The target is the HTH-type transcriptional regulator MgrA.

Target sequence: MNSKLKSYSEDQRRVLSAWVKLNRANESVGQSDLIIMNEHGLTISQFGTMETLYHKGSMCQKELGEKLLRSGGNMTKVVDNLERDGYVIRVRDEKDRRYFRIELTSNGTEKIEEVFPKIMANLTDRFSVLTKQEQISLSELCKRLGLGK

Starting nanobody (the binder), numbered sequentially along the chain: QVQLVESGGGLVQAGGSLRLSCAASGRTSSLLATGWFRQAQGKEREFVATITRRLGATYYTNSVKGRFTISRDDATNTVYLQMNSLKPEDTAIYYCAAELPGSRYSHRAEEAYNYWGQGTQVTVSS

All structures and binding outcomes described here are computed predictions, not measurements.

## Variant 1: S103Y

Is S103Y, in the binder's CDR3, favourable or unfavourable for binding?

It is predicted to be strongly unfavourable. In the parent (the best design so far), the backbone of S103 hydrogen-bonds to the backbone of target S106 and N107. A bulky ring may be hard to fit where the chains run so close, though the variant cannot be placed reliably enough to tell.

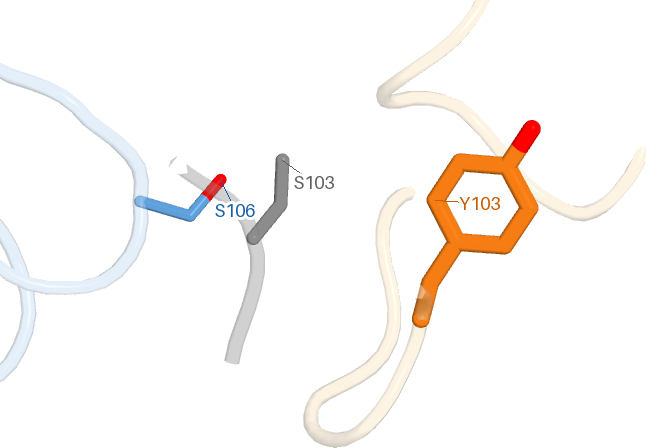
S103Y laid onto the parent's pose near target S106, with the old side chain gray, the new one orange and the target blue. Throughout, dashed lines are the polar contacts of just the one model drawn; some don't hold up in repeat predictions, and the text doesn't count them.

## Variant 2: S103P

What does proline at the same position, S103P, do to binding?

Predicted binding is greatly reduced, and no dependable docking arrangement emerges. Proline has no backbone NH and restricts the chain's shape, either of which could upset the pairing with target S106 and N107.

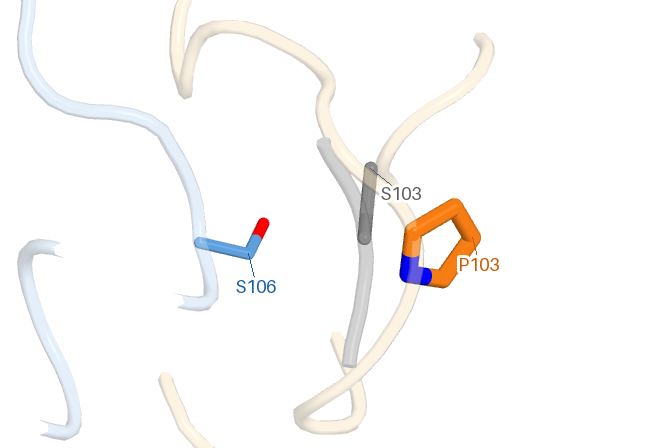
S103P beside target S106.

## Variant 3: L100P

If we introduce L100P in CDR3, should we expect the binder to improve?

No, expect a decline. L100 has no consistent contact with the target, and the variant's placement is uncertain, so contacts do not explain the result. Proline may distort the loop that presents the neighbouring residues.

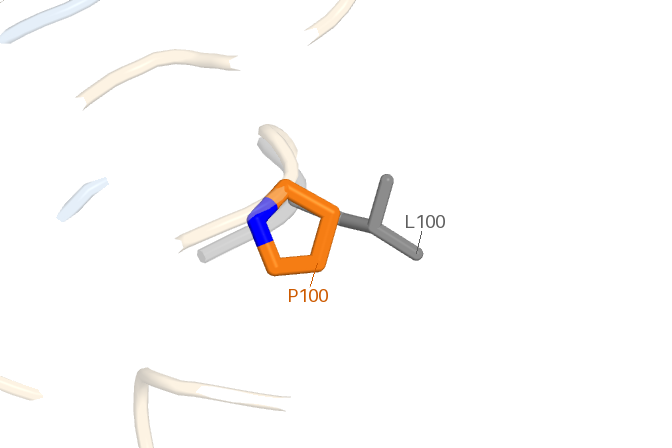
L100P, with no target residue near enough to be drawn.

## Variant 4: H107D

Does the CDR3 variant H107D bind more tightly than the parent?

No, it is predicted to bind far less tightly. Binder H107 lies against target T109 and hydrogen-bonds to it, whereas the aspartate variant finds no convincing fit. The shorter side chain may lose both interactions, and its negative charge probably suits this glutamate-rich site poorly.

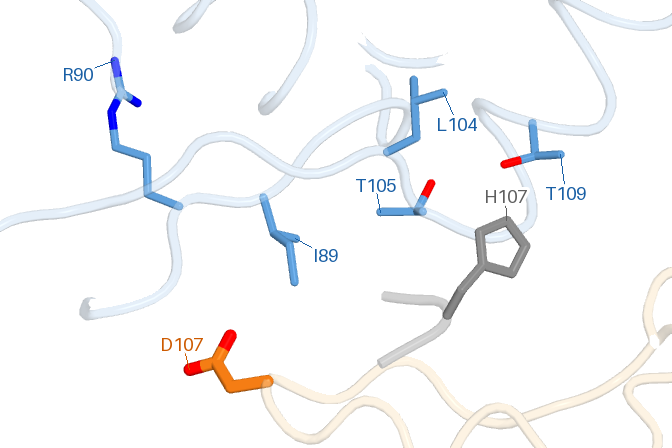
H107D laid onto the parent's pose, among target I89, R90, L104, T105 and T109.

## Variant 5: R104K

Is the CDR3 swap R104K favourable or unfavourable?

Neither; it looks neutral in the prediction, and the parent keeps arginine. R104 rests against target G86, while lysine only grazes target G86, I89, T105 and N107. Binder L32 also loses its contact with target E110. The snugger fit of arginine seems to matter little, at least when the positive charge is preserved.

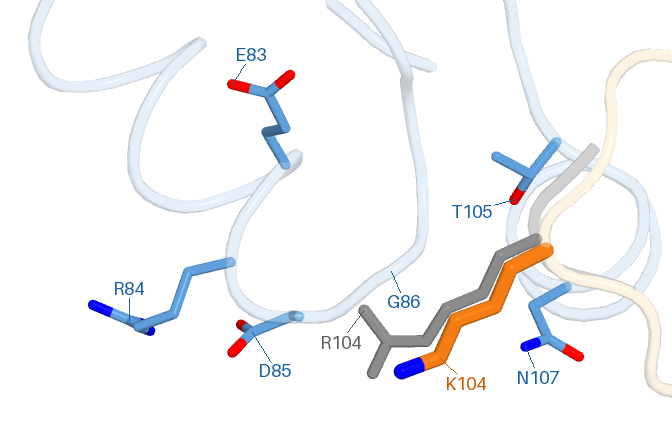
R104K near target E83, R84, D85, G86, T105 and N107.

## Variant 6: L55F

What is the consequence of L55F, in CDR2, for binding?

Predicted binding is enhanced, and this variant becomes the parent. Both side chains sit against target Y54, E113 and P117, but the broader aromatic ring plausibly fits the tyrosine and proline surfaces better. New contacts elsewhere may also help: binder T52 hydrogen-bonds to target Y54, binder R54 hydrogen-bonds to the backbone of target E113, and binder L32 reaches target T109.

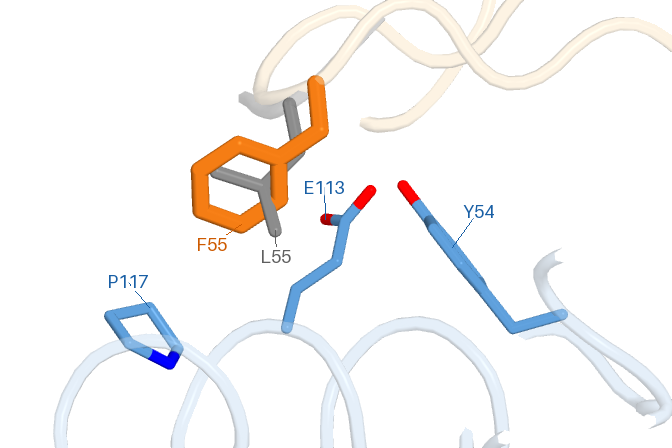
L55F with target Y54, E113 and P117.

## Variant 7: P101G

Should we expect P101G, in CDR3, to improve the binder?

Yes, improvement is expected, and the swap joins L55F in the parent. Proline leans on target E110, while glycine makes only glancing contact with target S106 and E110. However, the backbone of neighbouring G102 gains a hydrogen bond to target E110, and binder S106 now meets target I89. Glycine's flexibility probably lets the loop settle in a way that outweighs the lost proline contact.

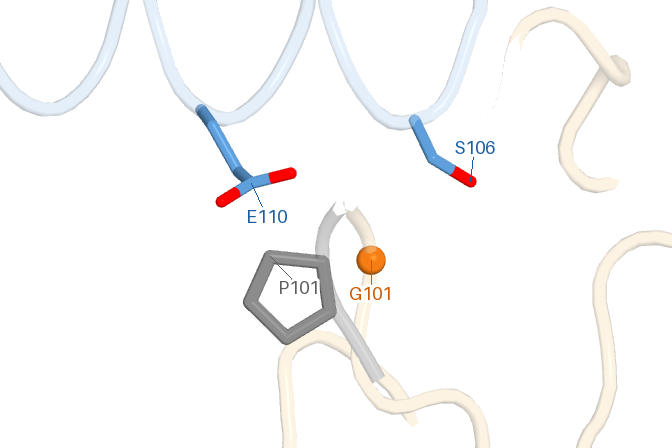
P101G beside target S106 and E110.

## Variant 8: A57F

Does the CDR2 variant A57F hold the target more tightly than the parent does?

No, less tightly, according to the prediction. Alanine touches target Y54, and phenylalanine extends to target H55 as well. Meanwhile, the salt bridge between binder R108 and target E103 disappears. The large ring may shift the binder enough to trade a distant interaction for a local one.

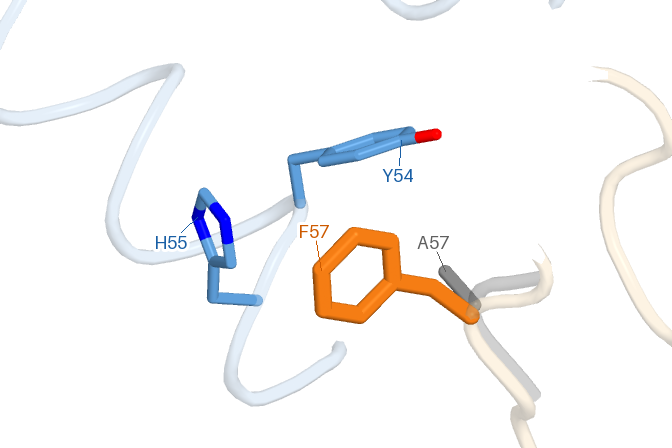
A57F with target Y54 and H55.

## Variant 9: G102P

Is G102P, in CDR3, favourable or unfavourable for binding?

The computed effect is strongly unfavourable. The G102 backbone hydrogen-bonds to target E110, and with proline there the complex has no trustworthy arrangement. Removing the NH and stiffening the chain may rule out the loop shape that makes this bond.

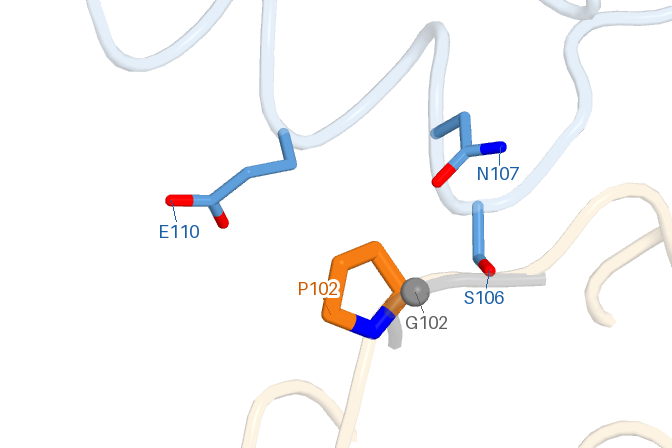
G102P near target S106, N107 and E110.

## Variant 10: A57V

How does the CDR2 swap A57V affect binding?

Predicted binding is essentially unaltered, so alanine stays. Like phenylalanine, valine adds target H55 to the existing contact with target Y54, but here binder R108 keeps its salt bridge. The position appears to have room for a modest side chain, with no evident reward for reaching H55.

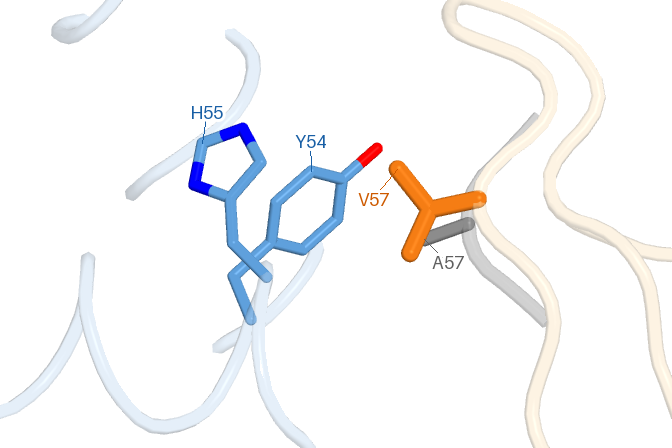
A57V with target Y54 and H55.

## Variant 11: G101S

If we introduce G101S in CDR3, should the binder improve?

No, expect a steep decline. Serine, like glycine, only brushes target S106 and E110. Elsewhere, binder H107 gains contact with target S106, but binder S106 loses its packing against target I89 and E103. Since glycine outperforms both proline and serine here, the loop may prefer a backbone shape that is difficult with a side chain attached.

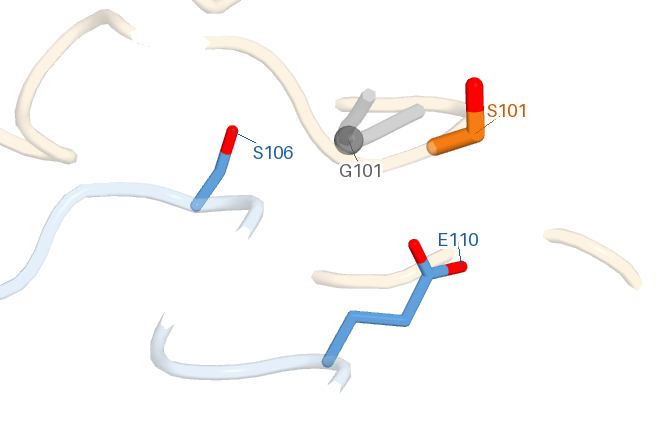
G101S beside target S106 and E110.

## Variant 12: R54Y

Does R54Y, in CDR2, give tighter binding than the parent's?

No, modelled binding is far weaker. Binder R54 lies along target E113 and hydrogen-bonds to its backbone, while the variant cannot be docked with any certainty. A rigid, neutral tyrosine probably cannot replace a flexible, positive side chain beside this acidic stretch of helix.

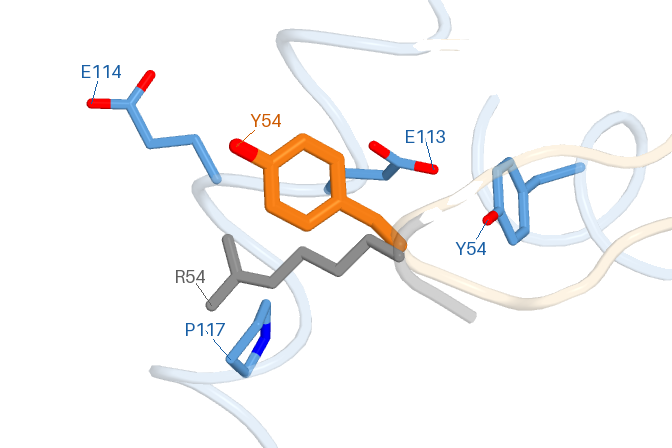
R54Y laid onto the parent's pose, near target Y54, E113, E114 and P117.

## Variant 13: F55L

Is F55L, which returns leucine to CDR2, favourable or unfavourable?

It is predicted to be unfavourable. Leucine still touches target Y54, E113 and P117, and both its backbone and binder T52 gain hydrogen bonds to target E113. However, T52 loses its packing against target Y54. Phenylalanine is thus preferred with either proline or glycine at binder position 101, suggesting that close fit matters more here than added hydrogen bonds.

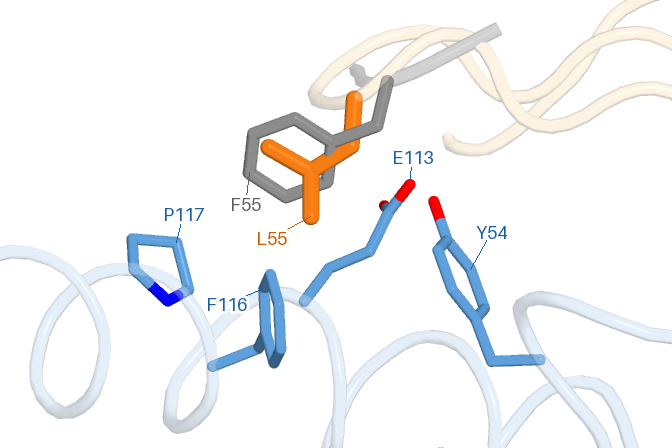
F55L among target Y54, E113, F116 and P117.

## Variant 14: S103Y

What does the CDR3 swap S103Y do to binding now that the parent carries F55 and G101?

Predicted binding is reduced. This time the variant has a defined position, and Y103 makes backbone hydrogen bonds with target S106 and N107. The serine side chain's hydrogen bond to target S106 is gone, however, and binder S106 loses contact with target I89. The penalty is milder than before, but a small polar residue seems to fit better in both parents.

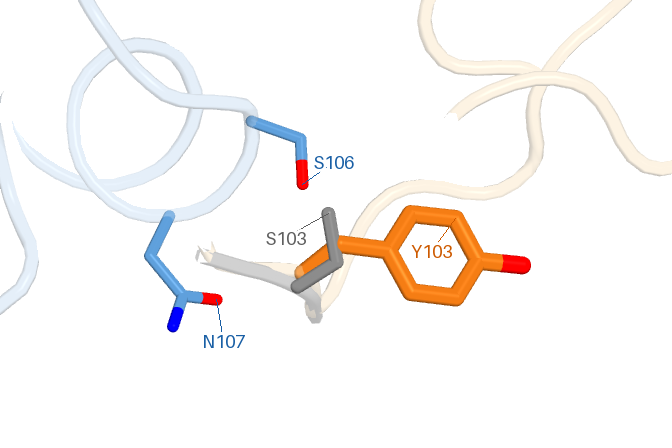
S103Y beside target S106 and N107.

## Variant 15: L32M

Should we expect L32M, in CDR1, to improve the binder?

No, expect a decline. Both side chains lie against target S106, T109 and E110. Binder S103 gains a backbone hydrogen bond with target S106, while binder T52 loses its packing against target Y54. These contacts do not clearly explain the outcome, though branched leucine may give firmer support than flexible methionine.

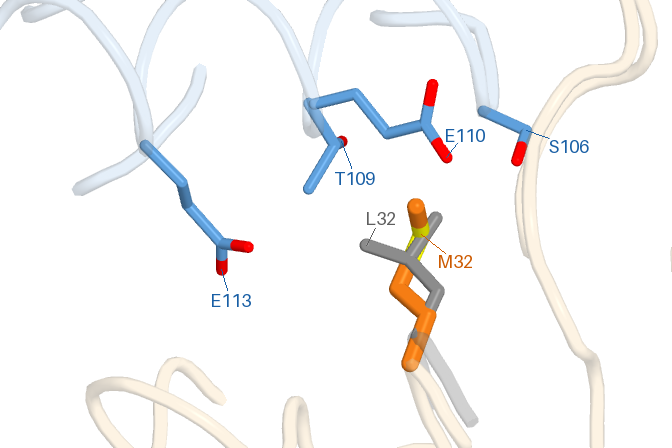
L32M with target S106, T109, E110 and E113.

## What MgrA wants from a binder

The best design overall is variant 7, which carries L55F and P101G. It is predicted to bind far better than the starting nanobody, with moderate confidence in the modelled interface.

Final sequence: QVQLVESGGGLVQAGGSLRLSCAASGRTSSLLATGWFRQAQGKEREFVATITRRFGATYYTNSVKGRFTISRDDATNTVYLQMNSLKPEDTAIYYCAAELGGSRYSHRAEEAYNYWGQGTQVTVSS

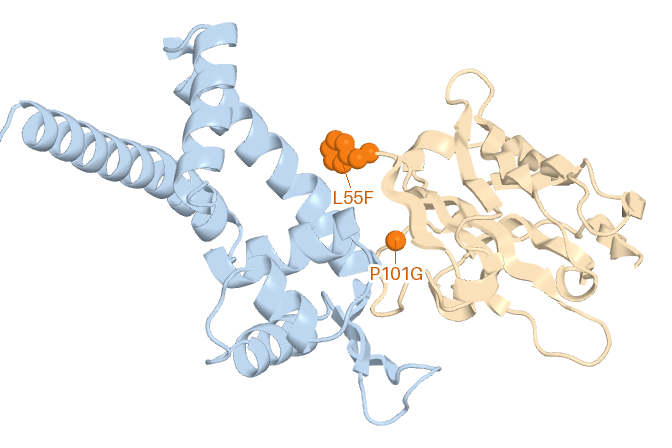
The whole final complex, with the target pale blue, the binder pale orange and the L55F and P101G positions as orange spheres.

In CDR2, the predictions favour phenylalanine over leucine at position 55, against target Y54, E113 and P117, and arginine at 54 beside target E113. Position 57 suits a small residue such as alanine or valine. In CDR1, leucine is preferred to methionine at 32.

In CDR3, they favour a backbone that can approach the target helix from S106 to E110, with glycines at 101 and 102 and serine at 103. Histidine at 107 engages target T109, and 104 accepts arginine or lysine. Binder T52, Y59, E99, Y105, S106 and R108 add polar contacts, although no swap tests them.

The predictions argue against proline anywhere from 100 to 103, serine at 101, aspartate at 107, and aromatic bulk at 54, 57 or 103.